Interviewer: The target is a DUF5611 domain-containing protein from Euryarchaeota: MQEYPVKRTHIKVLPENITAKITEHFGAAPVEKDGWFTISYGALESMQVKLGDAKKSIIIATVSKQGIEDEQVILDTNKRFRRYLDDVTGYSTKERVKKAKSVE

The starting binder is a nanobody of 123 residues: EVQLVESGGRLVRTGGSLRLSCAASGFTINDYAMGWFRQAPGKEREVVAAIVVMLAIPTHASFVKGRFTISRDNAKNTVYLQMNSLKPEDTAVYYCAANENGRLYREEYYDYWGQGTQVTVSS

Co-folded model of the target and the binder:
């Protein structure tokens, strides 16, 4: 699991954007259970997202499919995931490298 | 300074198992593709396995067919190669490599390389 901080400008919209941006970037409707929003897409068997404590971050857990040989499926999945994070957090990939931490 | 340090290479018997580790420093592996390559004497270096670390999306070369498994531990900033059912033809120096672009299969995609760890499989 990984926790991603959300930029101050994006905190107020975070409760809506955590799911709205899943639909926008993955084209999939998330299933909610116990505060987790879950999809399957591309190389991901599952991607589960929830609000972090204090609602200033998101927590993401992923399970990858096995045996995927098509590099384009993997690259597309990774690209959409990065775009989702940029949009929800308000930080670019480079900015997130300094801020993200593991939650286990 | 960016460093990749492989460890765990040693002599093992045919059919044995071994786990290689690649500890990274100077960068966070999460935003990288990481790969394991191997080079036997007189042969070209070849990809064994690679992983998109952020999503834990692995790929494996066909010649390892379920025998090897790449994985990562973000908390330790480390990738692993679990090698099972080892054969004499797996004897090689194994290298860890990293790139920012998320590309997987060709060594020219990779910008950072470790020094390598020797794996020797005896009959």
């Amino acid at each position: 699991m990984q926790e991603y901080p959300v930029k101050r400008t994006h905190i107020k919209v975070l409760p809506e954007n955590i799911t709205a941006k899943i639909t926008e970037h993955f084209g999939a409707a998330p299933v909610e259970k116990d505060g987790w929003f879950t999809i399957s897409y591309g190389a991901l068997e599952s991607m589960q997202v929830k609000l972090g404590d204090a609602k200033k971050s998101i927590i993401i857990a992923t399970v990858s499919k096995q045996g995927i040989e098509d590099e384009q499926v993997i690259l597309d999945t990774n690209k959409r995931f990065r775009r989702y994070l940029d949009d929800v957090t308000g930080y670019s990939t480079k900015e997130r490298v300094k801020k993200a931490k593991s939650v286990e | 300074e960016v460093q990749l340090v492989e460890s765990g290479g040693r002599l093992v018997r045919t059919g044995g198992s071994l786990r290689l580790s690649c500890a990274a420093s100077g960068f966070t592996i999460n935003d990288y593709a990481m790969g394991w390559f191997r080079q036997a004497p007189g042969k070209e270096r070849e990809v064994v396995a690679a992983i998109v670390v952020m999503l834990a999306i692995p790929t494996h070369a066909s010649f390892v067919k379920g025998r090897f498994t790449i994985s990562r531990d973000n908390a330790k900033n480390t990738v692993y190669l679990q090698m099972n059912s080892l054969k004499p033809e797996d004897t090689a120096v194994y290298y860890c490599a990293a790139n920012e672009n998320g590309r997987l299969y060709r060594e020219e995609y990779y910008d950072y390389w470790g020094q390598g760890t020797q794996v020797t499989v005896s009959s």

Where do they meet?

Designer: Mainly along a target helix bearing Glu71, Ile74, Asn78 and Phe81. In the binder's CDR2 loop, Val52, Met54, Leu55 and Ile57 cover this helix and the neighbouring target residues Ala43 and Leu44. In CDR3, Arg103 forms a salt bridge with target Glu71. Numbering is sequential along each chain, not an antibody scheme. All structures and binding effects here are computed and await experimental confirmation.

Interviewer: Characterise the effect of L55P on binding in the first round.

Designer: Neutral: predicted binding is about the same. Binder Leu55 lies against target Leu44, Thr77, Asn78 and Phe81, with a backbone hydrogen bond to Ser64. Proline lacks that bond and touches target Leu44, Thr62 and Phe81. New contacts elsewhere, including binder Ile57 against target Thr77, may compensate. The starting design remains the current lead.

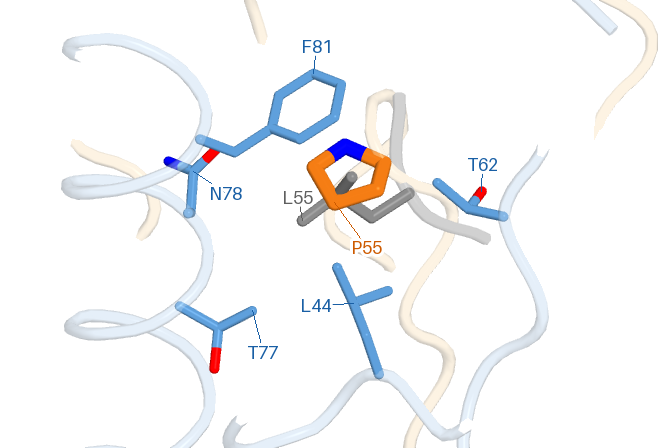
L55P, with the old side chain gray, the new one orange, and target residues including Leu44, Thr62 and Phe81 blue. Throughout, dashed lines are the polar contacts of just the one model drawn; the description keeps to bonds found in a majority of the models.

Interviewer: What would you expect I57M to do to binding?

Designer: Probably weaken it. Binder Ile57 sits against target Ala43 and Ile74, while the methionine variant has no reliably modelled pose. Both side chains are hydrophobic, so isoleucine's compact, branched shape may matter.

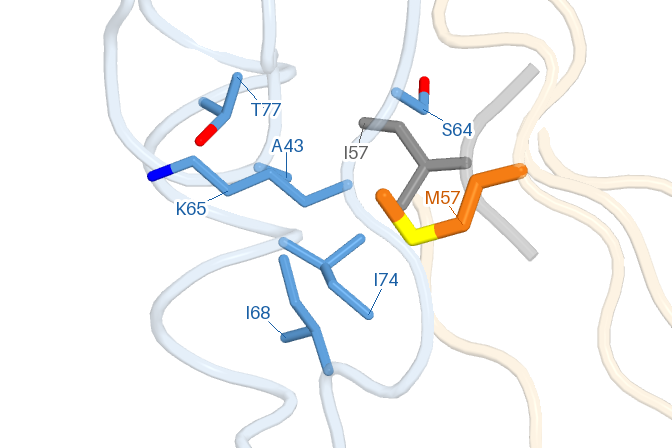
I57M beside target Ala43, Ile68 and Ile74.

Interviewer: Does I57T bind more tightly or more loosely than the current lead?

Designer: Much more loosely, by prediction, and its placement is uncertain. Threonine keeps the branching but is smaller and carries a hydroxyl, probably a poor match for the nonpolar target residues Ala43 and Ile74.

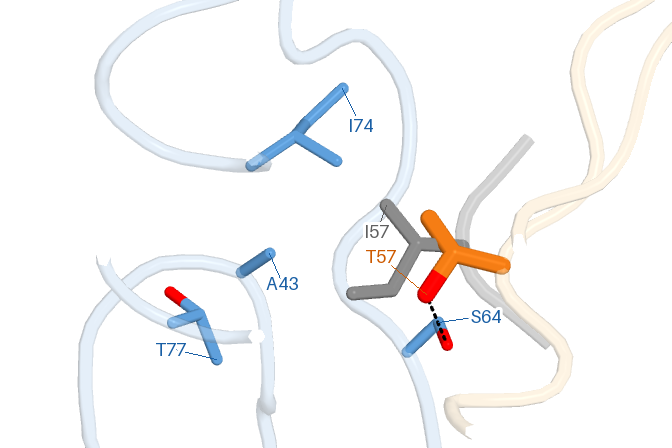
I57T beside target Ala43, Ser64 and Ile74.

Interviewer: How does L55Y affect binding?

Designer: Unfavourably: predicted binding suffers. There is no dependable pose to inspect, but tyrosine's ring may be too bulky for the space leucine fills between target Leu44 and Phe81.

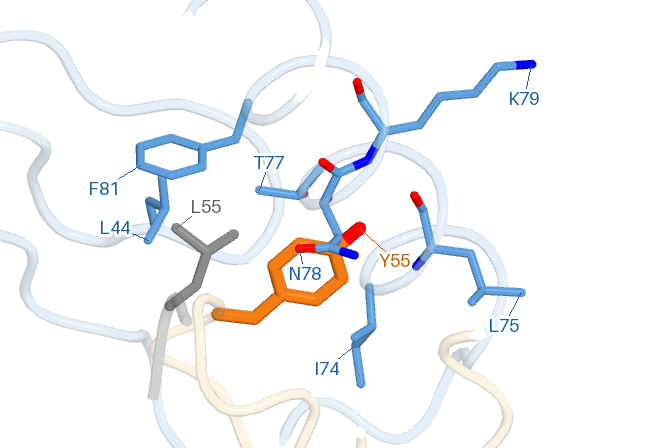
L55Y laid onto the earlier design's pose, with target Leu44, Thr77, Asn78 and Phe81.

Interviewer: What do you expect from I57L?

Designer: Probably weaker binding. Leucine only moves a branch point, yet the variant cannot be placed with confidence. This suggests that the fit against target Ala43 and Ile74 depends on shape as well as size.

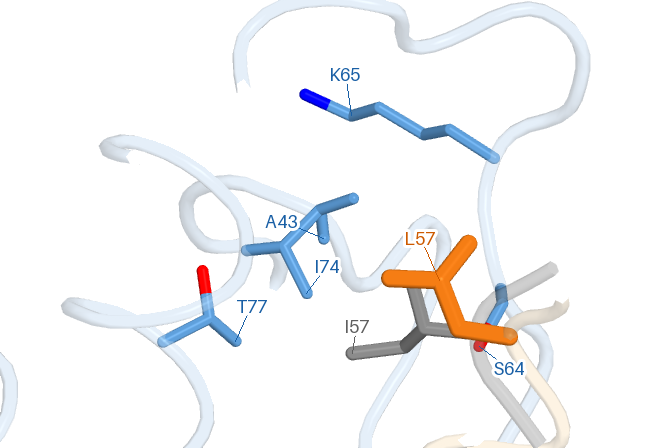
I57L beside target Ala43, Ile74 and Thr77.

Interviewer: Is M54Y tighter or looser than the current lead?

Designer: Looser, in the prediction. Binder Met54 rests on target Phe81, and where tyrosine would sit is unresolved. A rigid ring may fit less easily than a flexible chain.

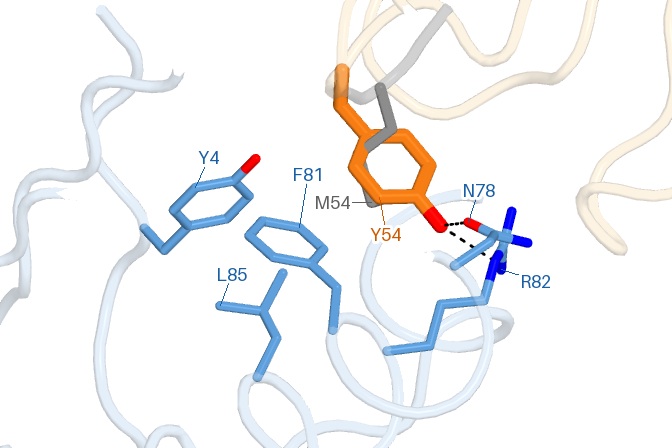
M54Y beside target Tyr4, Phe81 and Leu85.

Interviewer: Characterise the effect of A56L + I57T.

Designer: Very unfavourable: predicted binding falls sharply, with no trustworthy pose. Binder Ala56 only grazes target Ser64, whereas Ile57 contacts target Ala43 and Ile74. I57T alone is already very damaging, so all we learn about A56L is that it fails to rescue it.

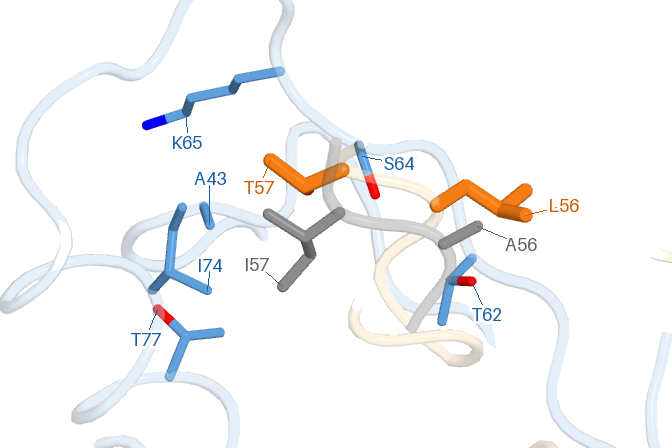
A56L + I57T beside target Ala43, Ser64 and Ile74.

Interviewer: What would you expect V52I to do to binding?

Designer: Probably strengthen it greatly, so this becomes the current lead. Like valine, isoleucine touches target Ile74 and Asn78, and its extra carbon plausibly fills the space better. Elsewhere, binder Ile57 reaches target Leu44, binder Asn30 hydrogen-bonds to target Tyr4, and binder Leu55 switches its backbone bond from target Ser64 to Thr62.

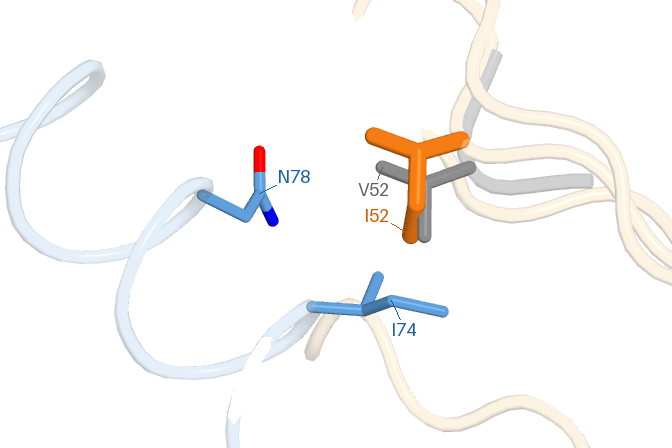
V52I beside target Ile74 and Asn78.

Interviewer: Does adding D31N + A56Y make binding tighter or looser?

Designer: Tighter, as modelled, and both mutations join V52I in the current lead. Binder residue 31, in CDR1, loses its charge but keeps its backbone bond to target Arg82 and its contact with Val97. Binder Tyr56 keeps the backbone bond to target Ser64 that alanine makes in the V52I design. Binder Asn30 moves its hydrogen bond from target Tyr4 to Gln2. These contacts do not clearly explain the gain, and neither mutation can take sole credit.

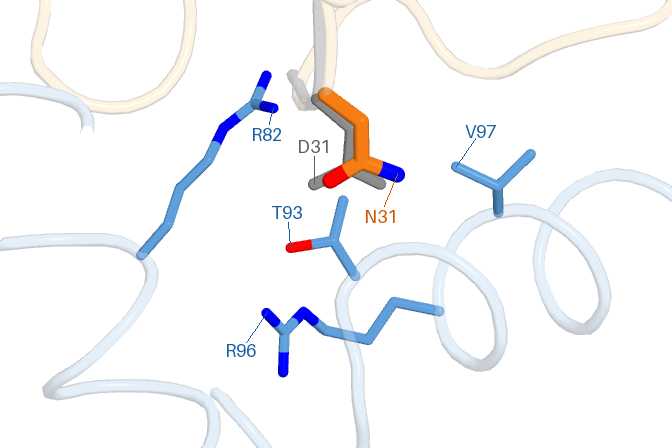
D31N beside target Arg82, Thr93 and Val97.

Interviewer: What is the effect of I57N?

Designer: Strongly unfavourable for predicted binding. Binder Ile57 now lies among target Ala43, Leu44 and Ile74. The variant has no reliable pose, but burying a polar amide in that hydrophobic patch would probably be costly, as with threonine's hydroxyl.

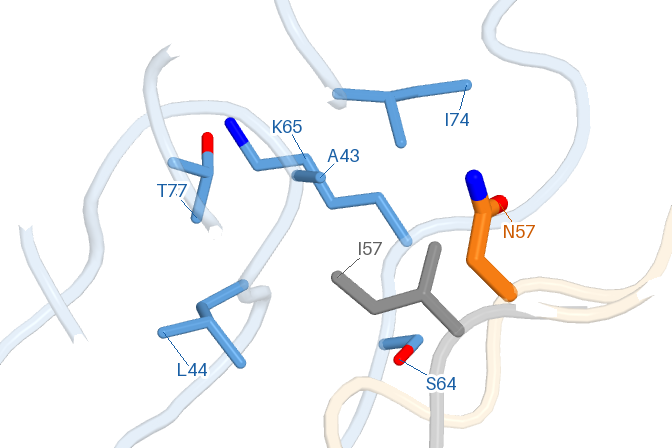
I57N beside target Ala43, Leu44 and Ile74.

Interviewer: What should M54L + G102D do to binding, if anything?

Designer: Little is expected to change, so neither is carried forward. Binder Leu54 keeps methionine's contact with target Phe81 but loses Leu85 and the backbone bond to Gln2. Binder residue 102 only brushes the target either way. Hydrogen bonds gained and lost elsewhere may balance out, though the separate effects of the mutations are unknown.

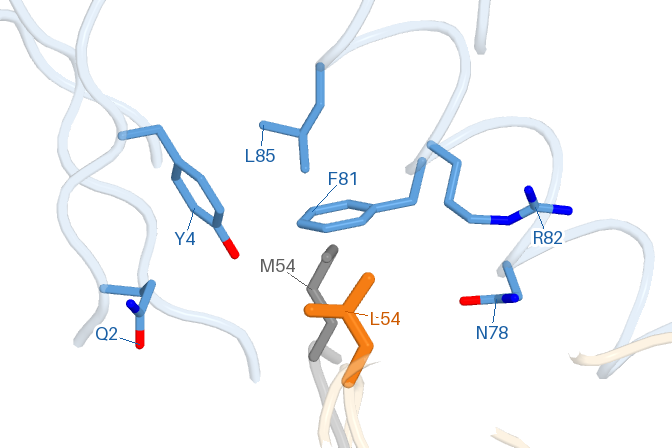
M54L beside target Gln2, Phe81 and Leu85.

Interviewer: Does M54Q bind more tightly or more loosely?

Designer: More tightly, by prediction, and it becomes the current lead. Glutamine gives up target Leu85 but retains the Phe81 contact and the backbone bond to Gln2, and adds a hydrogen bond to target Tyr4. It seems to offer methionine's flexible reach with a useful polar tip. Binder Ile52 meanwhile loses contact with target Asn78.

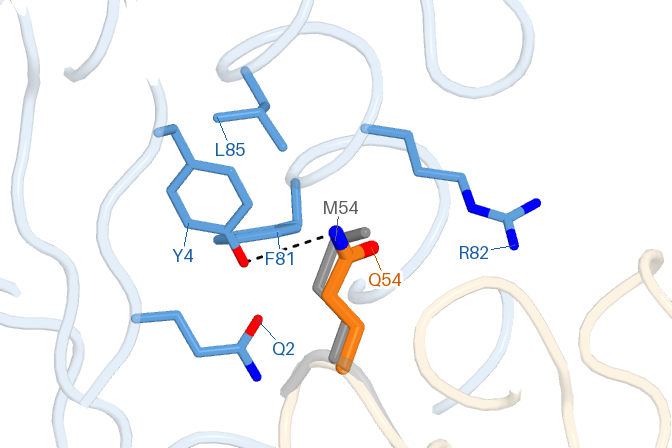
M54Q beside target Gln2, Tyr4 and Phe81.

Interviewer: Characterise the effect of I52N.

Designer: Very unfavourable: computed binding suffers greatly. Asparagine trades packing against target Ile74 for a hydrogen bond to Asn78. Binder Asn30 and Gln54 also lose their bonds to target Gln2, and binder Ile57 loses target Leu44. One polar bond apparently cannot replace the hydrophobic fit.

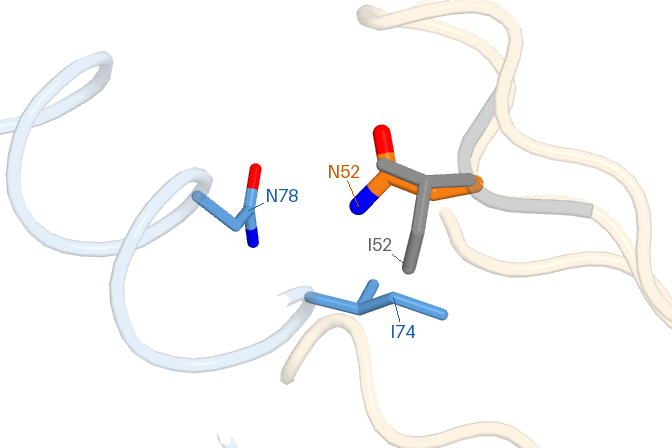
I52N beside target Ile74 and Asn78.

Interviewer: What would you expect I52F to do to binding?

Designer: Probably weaken it severely. No convincing pose emerges. Phenylalanine is hydrophobic, but its ring may overfill the space beside target Ile74 that accommodates valine or isoleucine.

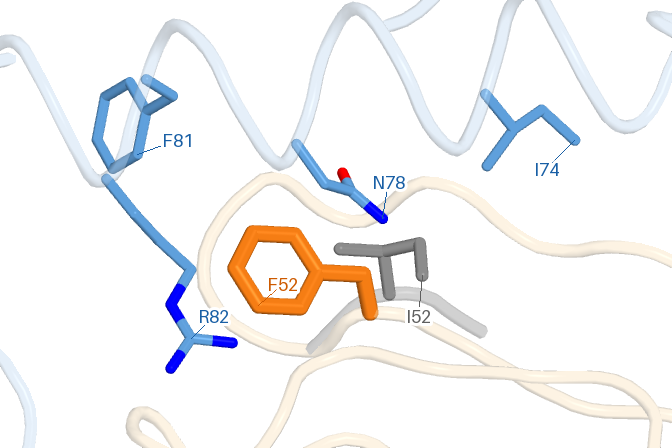
I52F beside target Ile74, Asn78 and Phe81.

Interviewer: Is T59M tighter or looser than the current lead?

Designer: Looser, as modelled. Binder Thr59 skims target Ile68 and Ile74, while methionine finds no consistent partner. CDR1 gains contacts with target Arg96 and Ala100, but binder Leu55 loses target Thr77. The binder may shift, though the contacts leave the cause unclear.

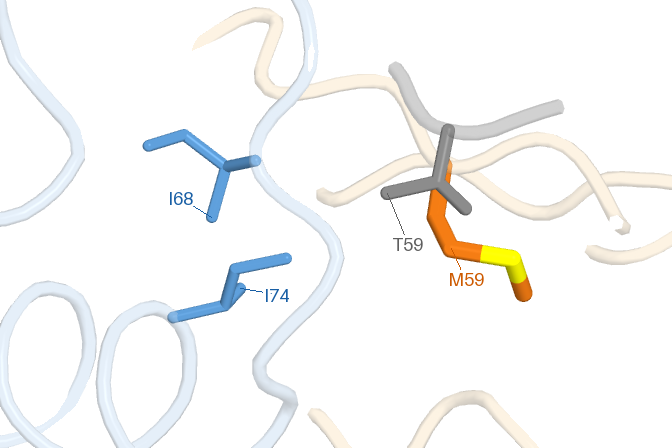
T59M beside target Ile68 and Ile74.

Interviewer: How does Q54P + L55N affect binding?

Designer: Very unfavourably: predicted binding drops steeply, and the pose is uncertain. Proline removes the side chain that bonds to target Tyr4 and constrains the loop, while asparagine replaces the leucine lying against target Leu44 and Phe81. Either could hurt, and this round cannot separate them.

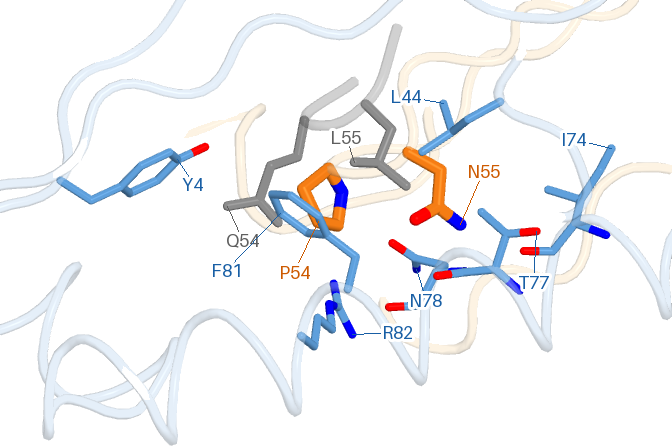
Q54P + L55N laid onto the earlier design's pose, with target Tyr4, Leu44 and Phe81.

Interviewer: Which design ranks best overall?

Designer: The one carrying D31N + V52I + M54Q + A56Y, which has a confidently modelled interface and is predicted to bind far better than the start: EVQLVESGGRLVRTGGSLRLSCAASGFTINNYAMGWFRQAPGKEREVVAAIIVQLYIPTHASFVKGRFTISRDNAKNTVYLQMNSLKPEDTAVYYCAANENGRLYREEYYDYWGQGTQVTVSS

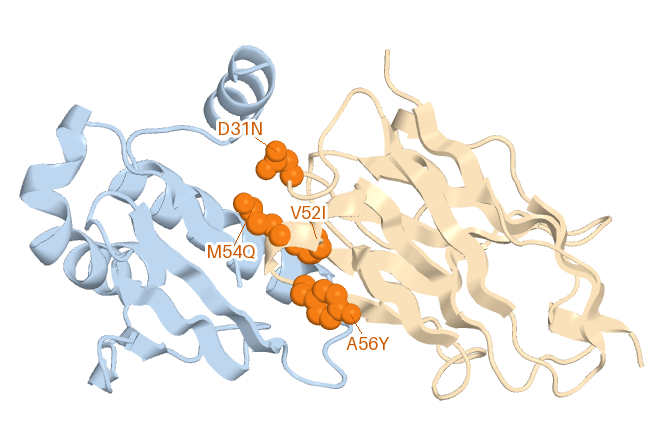
The final complex, with the target pale blue, the binder pale orange and the side chains that differ from the start as orange spheres.

Interviewer: What does this target want from a binder?

Designer: The predictions favour closely fitted hydrophobic side chains in CDR2: isoleucines at binder positions 52 and 57 against target Ile74, and leucine at binder position 55 against target Leu44 and Phe81, although proline does about as well there in the starting design. At binder position 54 they favour glutamine, which both touches target Phe81 and bonds to Tyr4. Binder Asn31 and Tyr56 are supported only as a pair. In CDR3, Arg103, Leu104 and Tyr105 gather around target Glu71, though no round tests alternatives.

The predictions disfavour asparagine or phenylalanine at binder position 52, tyrosine at 54 or 55, methionine at 59, and Pro54 combined with Asn55. At binder position 57, even leucine and methionine fall short of isoleucine, and the polar replacements cost most.